Biochemist: Which surface of the target, a putative death-on-curing protein from Bacillales, does this antibody Fv cover?

Structural biologist: It covers a helix near the C-terminus, the loop and strand that follow, and several neighboring segments. Much of this surface is charged, with a hydrophobic patch alongside. All structures and binding outcomes here are computed, so experiments might show something different.

Biochemist: Here are the sequences, numbered sequentially along each chain rather than by an antibody convention.

Target: MVYYLTAEEIIFLHYTIMEMYDDAEQAGIKFPDKFAWMLERPKTKLFGEEQFPSIIEKACCYYHSIATGHIFHNGNKRTALAVFVTFLDLNGYELTMTNKEAEDFTVYLAEDAKFRGNDCIQHLVRELKDYIRPIQKQKE

Starting design: VH: EVQLEQSGAELMKPGASVKISCKATGYSITDYAIEWIKQRPGHSLEWIGEISLQFNVIYYNEKVKGKVTFTADASSNTAYMQLSSLTSEDSAVYYCARMNRKDFYWGQGTTLTVSS VL: DIELTQSPATLSVTPGDSVSLSCRASQSVSNSLHWYQQKSHESPRLLIKYASTLVSGIPSRFSGSGSGTDFTLSINSVETEDFGVYFCQQSYLDPWTFGGGTKLDIK

How do they fit together?

Structural biologist: Target Arg126 forms salt bridges with heavy-chain Glu35 and Glu50 and light-chain Asp94, and lies against heavy-chain Trp47 and Tyr59 and light-chain Trp96. Heavy-chain Phe55 covers target Ile56, Tyr93, Lys129 and Ile132. Heavy-chain Arg101 meets target Tyr131, while light-chain Tyr92 engages target Asp112 and Lys114.

Biochemist: What does heavy-chain Gln54Asn, in CDR-H2, do?

Structural biologist: It is predicted to bind better than the start and becomes the current lead. Glutamine only grazes target Tyr93, Ile132, Arg133 and Pro134, whereas asparagine hydrogen-bonds to the backbone of target Lys129 and Ile132. The shorter side chain probably places its amide more suitably, and the gain comes even though heavy-chain Glu35 loses its salt bridge to target Arg126.

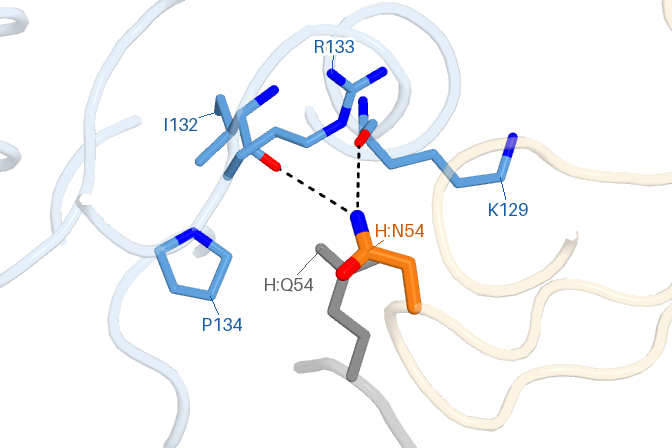
Heavy-chain Gln54Asn, with the old side chain in gray, the new one in orange, and target Lys129, Ile132, Arg133 and Pro134 in blue. Only one of the repeated predictions is pictured each time, with dashes for its possible hydrogen bonds; the text counts only contacts that most of the models share.

Biochemist: How about light-chain Trp96Glu, in CDR-L3?

Structural biologist: That variant is inferior to the current lead by the score. Tryptophan makes only marginal contact with target Arg126 in this background, and so does glutamate, which forms no salt bridge despite its complementary charge. These contacts don't explain the decline, though the large ring may help support the binding site.

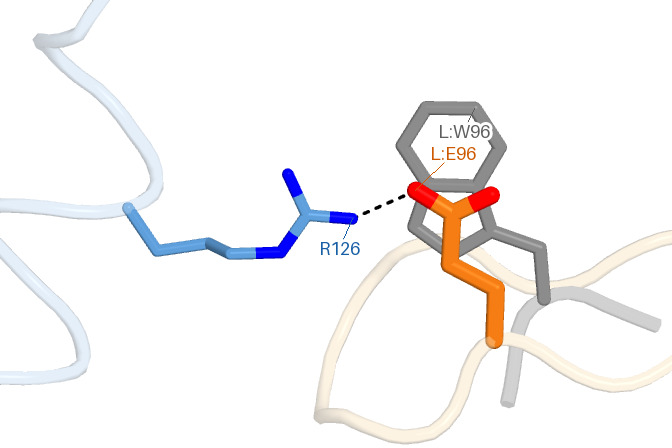
Light-chain Trp96Glu beside target Arg126.

Biochemist: And heavy-chain Asn100Thr, in CDR-H3?

Structural biologist: It is predicted to bind far worse, so the current lead stands. Either residue rests against target Asp130, but nearby heavy-chain Lys102 loses its salt bridge to target Glu101 and its contact with target Tyr131. Threonine branches close to the backbone and may shift the loop in this sequence context.

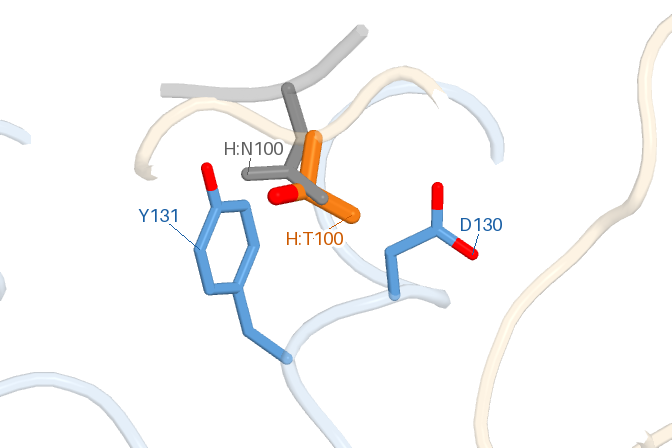
Heavy-chain Asn100Thr with target Asp130 and Tyr131.

Biochemist: What happens one residue along, with heavy-chain Arg101Met?

Structural biologist: By the score, it is far inferior. In the current lead, arginine lies against target Phe105 and Tyr131, makes a backbone hydrogen bond to that tyrosine, and forms a salt bridge with target Glu127. Methionine preserves the packing and backbone bond but cannot form the bridge. Losing the polar tip seems costly, even though heavy-chain Lys102 gains a backbone hydrogen bond to target Tyr131.

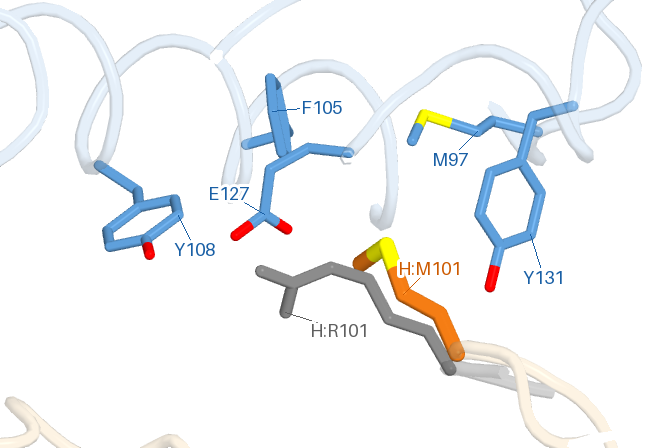
Heavy-chain Arg101Met among target Met97, Phe105, Tyr108, Glu127 and Tyr131.

Biochemist: How does light-chain Ser30Asp, in CDR-L1, fare?

Structural biologist: Predicted binding is worse, and serine stays. Its hydrogen bond to target Asp112 gives way to neighboring negative charges, which probably repel. Heavy-chain contacts with target Arg126 increase, but heavy-chain Asn54 loses its bond to target Ile132, and heavy-chain Arg101 loses its packing with target Phe105 and its backbone bond to target Tyr131.

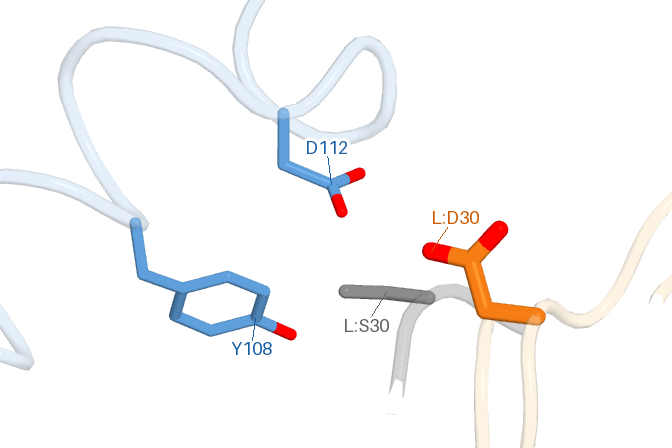
Light-chain Ser30Asp near target Tyr108 and Asp112.

Biochemist: What about heavy-chain Asn100Arg?

Structural biologist: This variant is predicted to bind worse than the current lead. Arginine keeps the contact with target Asp130, adds a salt bridge to it, and hydrogen-bonds to the backbone of target Arg126. However, it also brings positive charge close to target Arg126 and Lys129, and heavy-chain Arg101 loses its contacts with target Glu127 and Phe105. Those costs apparently outweigh the new bonds.

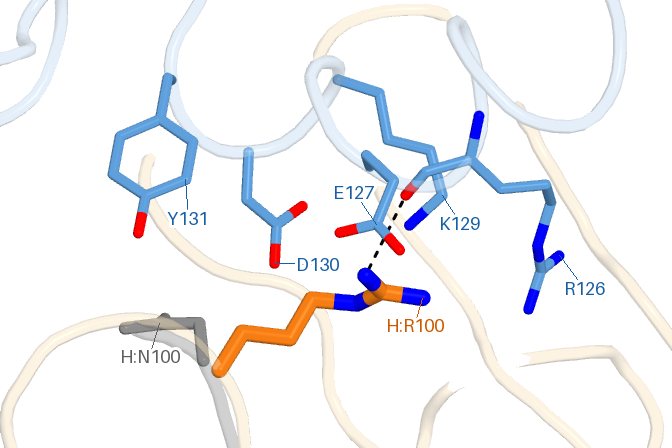
Heavy-chain Asn100Arg with target Arg126, Glu127, Lys129, Asp130 and Tyr131.

Biochemist: What comes of heavy-chain Asp31Pro/Tyr59Arg, in CDR-H1 and CDR-H2?

Structural biologist: The pair is about level by the score and is not carried forward. Proline touches target Arg133 as aspartate does. Arginine retains tyrosine's contact with target Arg126, though now like charges are adjacent. Elsewhere, heavy-chain Glu35 and Met99 gain bonds to target Lys129, and contacts around target Tyr131 rearrange. Gains and losses may cancel, but the individual effects can't be separated.

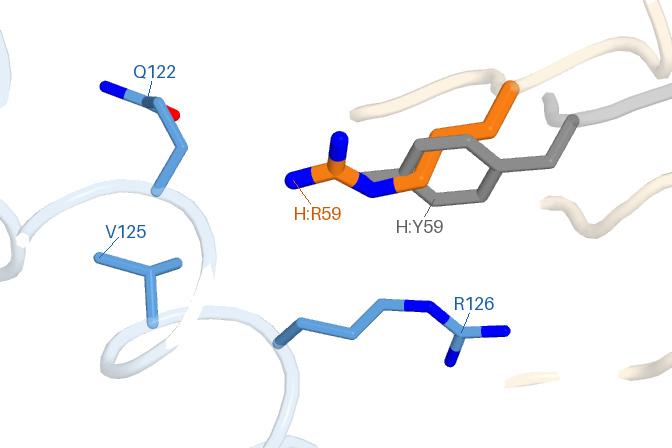
Heavy-chain Tyr59Arg beside target Gln122, Val125 and Arg126.

Biochemist: And heavy-chain Phe55Tyr/Arg101Val?

Structural biologist: Together they are predicted to bind far worse. In the current lead, phenylalanine sits against target Ile56 and Lys129, and arginine pairs with target Glu127. The variant cannot be placed reliably on the target, so its contacts are unknown. Valine cannot form a salt bridge, and tyrosine's hydroxyl might suit the hydrophobic patch poorly, but neither change can be singled out.

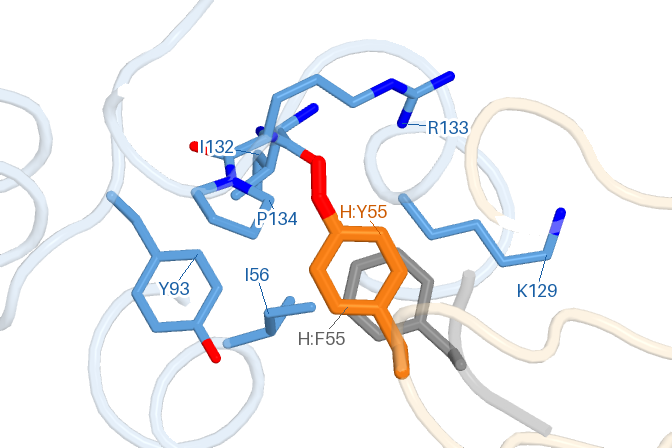
Heavy-chain Phe55Tyr with target Ile56, Tyr93, Lys129, Ile132, Arg133 and Pro134.

Biochemist: What does heavy-chain Asp31Trp give?

Structural biologist: It gives a variant that is inferior by the score. Aspartate lies against target Arg133, while tryptophan merely brushes target Asp130, Arg133 and Gln136. The bulky ring seems to find no snug site on this polar stretch, and aspartate remains.

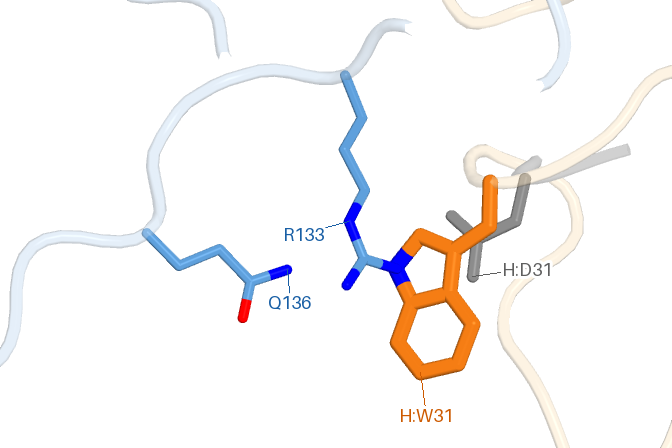
Heavy-chain Asp31Trp near target Arg133 and Gln136.

Biochemist: How about heavy-chain Phe55Leu/Arg101Lys?

Structural biologist: This pair is superior by the score and joins heavy-chain Asn54 in the current lead. Leucine keeps the contacts with target Ile56 and Lys129 and also reaches target Ile132. Lysine holds the salt bridge to target Glu127 but gives up arginine's contacts with target Phe105 and Tyr131. Heavy-chain Glu35 gains salt bridges to target Arg126 and Lys129, while heavy-chain Lys102 lets go of target Glu101 and Tyr131. The antibody may sit better against the helix, though the credit belongs to the pair.

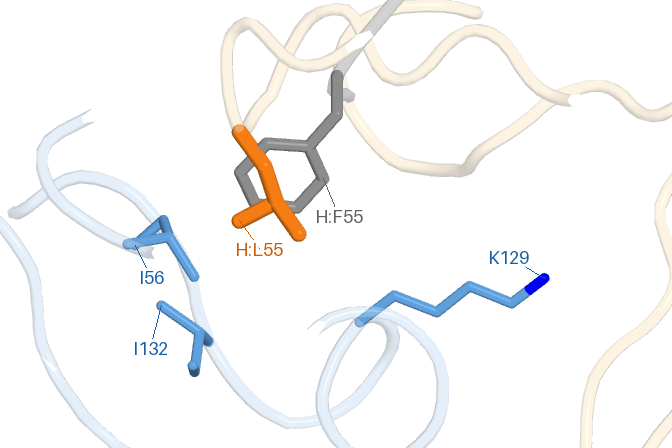
Heavy-chain Phe55Leu with target Ile56, Lys129 and Ile132.

Biochemist: What happens with heavy-chain Leu55Ile/light-chain Tyr92Phe, the latter in CDR-L3?

Structural biologist: Binding is predicted to be far worse, so neither is kept. Isoleucine touches the same target residues as leucine. Phenylalanine retains packing and a backbone bond with target Lys114, but loses the contact with target Asp112 and tyrosine's side-chain hydrogen bonds to both residues. Contacts with target His123, Lys129 and Asp130 also thin out elsewhere. The missing hydroxyl is a plausible cause, although isoleucine's different branching could contribute.

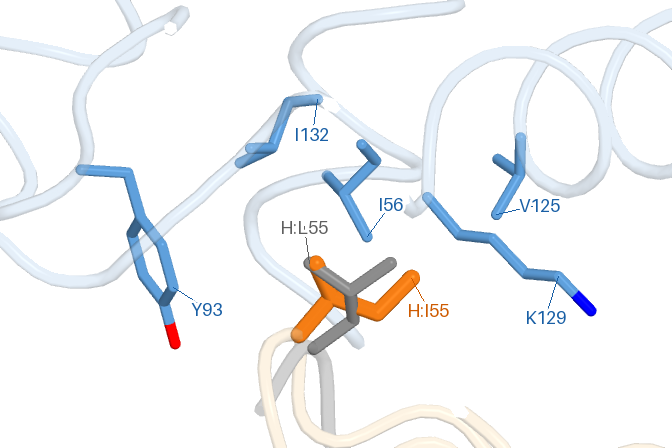
Heavy-chain Leu55Ile among target Ile56, Tyr93, Val125, Lys129 and Ile132.

Biochemist: And heavy-chain Ala33Met/Lys101Arg, in CDR-H1 and CDR-H3?

Structural biologist: That combination is far inferior by the score. In the current lead, alanine nestles against target Lys129 and lysine pairs with target Glu127, but the variant's modelled placement is too uncertain for comparison. Since arginine is accommodated in earlier leads, crowding by methionine is a reasonable guess, though no variant isolates it.

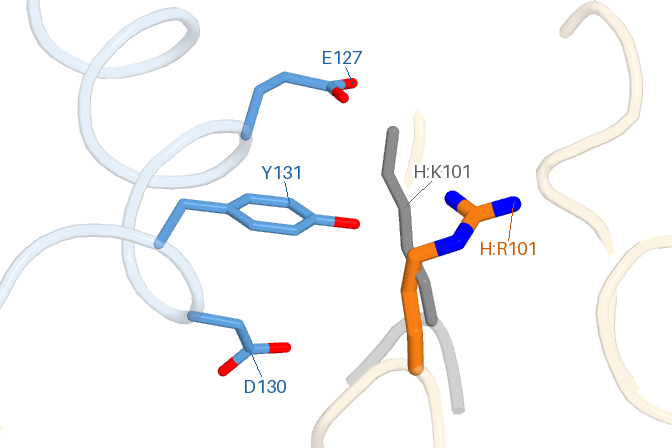
Heavy-chain Lys101Arg near target Glu127, Asp130 and Tyr131.

Biochemist: What about heavy-chain Lys101Leu?

Structural biologist: It is predicted to bind far worse, and lysine stays. The salt bridge to target Glu127 disappears, and leucine finds no lasting contact in its place. As with methionine, a hydrophobic side chain appears ill-suited to this position.

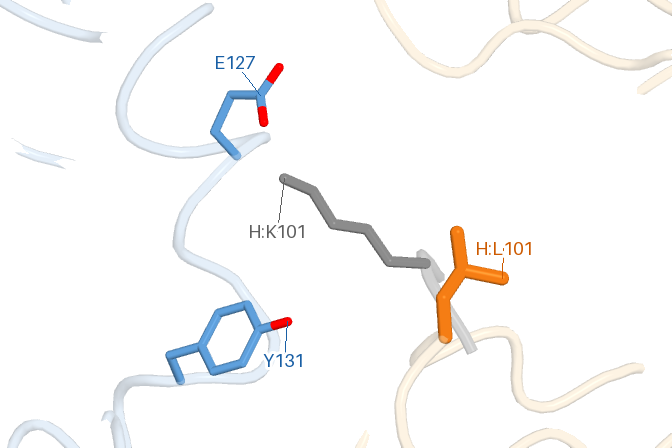
Heavy-chain Lys101Leu beside target Glu127 and Tyr131.

Biochemist: How does heavy-chain Ser52Asn/Asn100Thr, in CDR-H2 and CDR-H3, compare?

Structural biologist: It is predicted to bind better and becomes the current lead. Serine at 52 has no persistent target contact, and asparagine only skims target Lys129. Threonine at 100 maintains the contact with target Asp130. The gains lie elsewhere: heavy-chain Asp31 and Lys101 make backbone hydrogen bonds to target Arg133 and Asp130, respectively, and heavy-chain Leu55 reaches target Tyr93, although heavy-chain Ala33 leaves target Lys129.

Asn100Thr alone is far inferior by the score in the earlier lead, so its effect probably depends on context. The difference could come from heavy-chain Asn52, or from the Leu55 and Lys101 now in that chain.

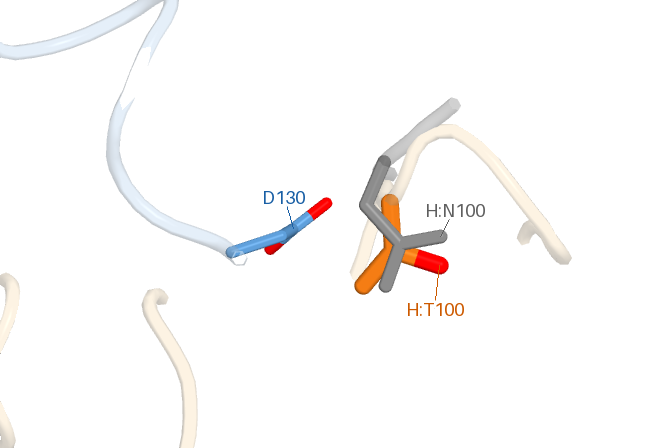
Heavy-chain Asn100Thr beside target Asp130.

Biochemist: What does heavy-chain Lys101Asp do?

Structural biologist: Predicted binding is about the same, and the current lead keeps lysine. Aspartate loses the salt bridge to target Glu127 and sits near the like charge of target Asp130. Yet it keeps the backbone bond to that residue and replaces packing against target Tyr131 with a hydrogen bond. This suggests that another polar interaction can stand in for the bridge, which the methionine and leucine side chains do not supply.

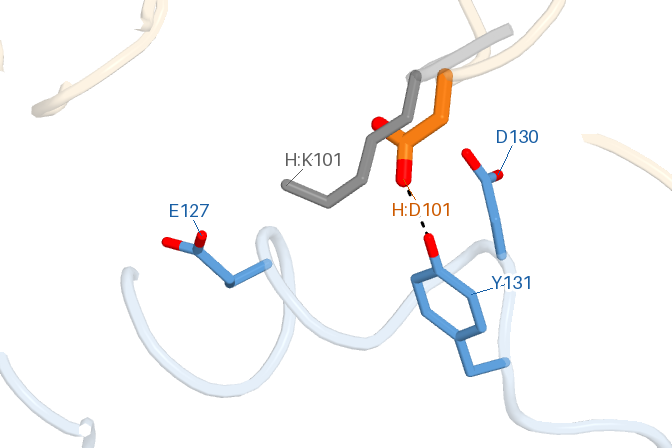
Heavy-chain Lys101Asp with target Glu127, Asp130 and Tyr131.

Biochemist: Which design comes out best overall?

Structural biologist: The one carrying heavy-chain Ser52Asn/Gln54Asn/Phe55Leu/Asn100Thr/Arg101Lys, with the light chain unchanged. It is predicted to bind far better than the start, and its interface is modelled with confidence.

Final design: VH: EVQLEQSGAELMKPGASVKISCKATGYSITDYAIEWIKQRPGHSLEWIGEINLNLNVIYYNEKVKGKVTFTADASSNTAYMQLSSLTSEDSAVYYCARMTKKDFYWGQGTTLTVSS VL: DIELTQSPATLSVTPGDSVSLSCRASQSVSNSLHWYQQKSHESPRLLIKYASTLVSGIPSRFSGSGSGTDFTLSINSVETEDFGVYFCQQSYLDPWTFGGGTKLDIK

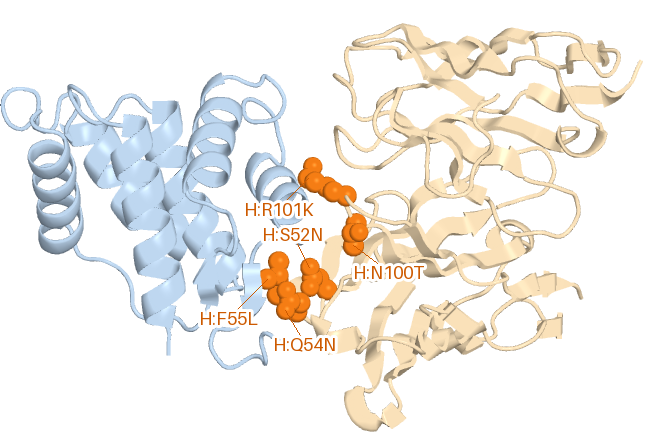
The whole final complex, with the target in pale blue, the binder in pale orange and the side chains that differ from the start as orange spheres.

Biochemist: So what does this target want from a binder?

Structural biologist: The predictions favor acidic and aromatic residues around its basic helix face. Heavy-chain Glu35 and Glu50 pair with target Arg126 and Lys129, while light-chain Asp94 and Trp96 and heavy-chain Trp47 and Tyr59 also surround that arginine. To one side, light-chain Tyr92 hydrogen-bonds to target Asp112.

In the heavy chain, they favor a short amide at 54 to reach the target backbone, leucine at 55 on the hydrophobic patch, and a side chain at 101 that makes a polar contact, whether lysine or aspartate. Leu55 is supported only as it arrives with Lys101, and Thr100 only alongside Asn52 in that background.

They disfavor hydrophobic residues at heavy-chain 101, arginine at heavy-chain 100, tryptophan at heavy-chain 31, and the acidic changes at light-chain 30 and 96. Enlarging heavy-chain Ala33 or removing the hydroxyl of light-chain Tyr92 also looks risky, though that evidence comes only from paired changes.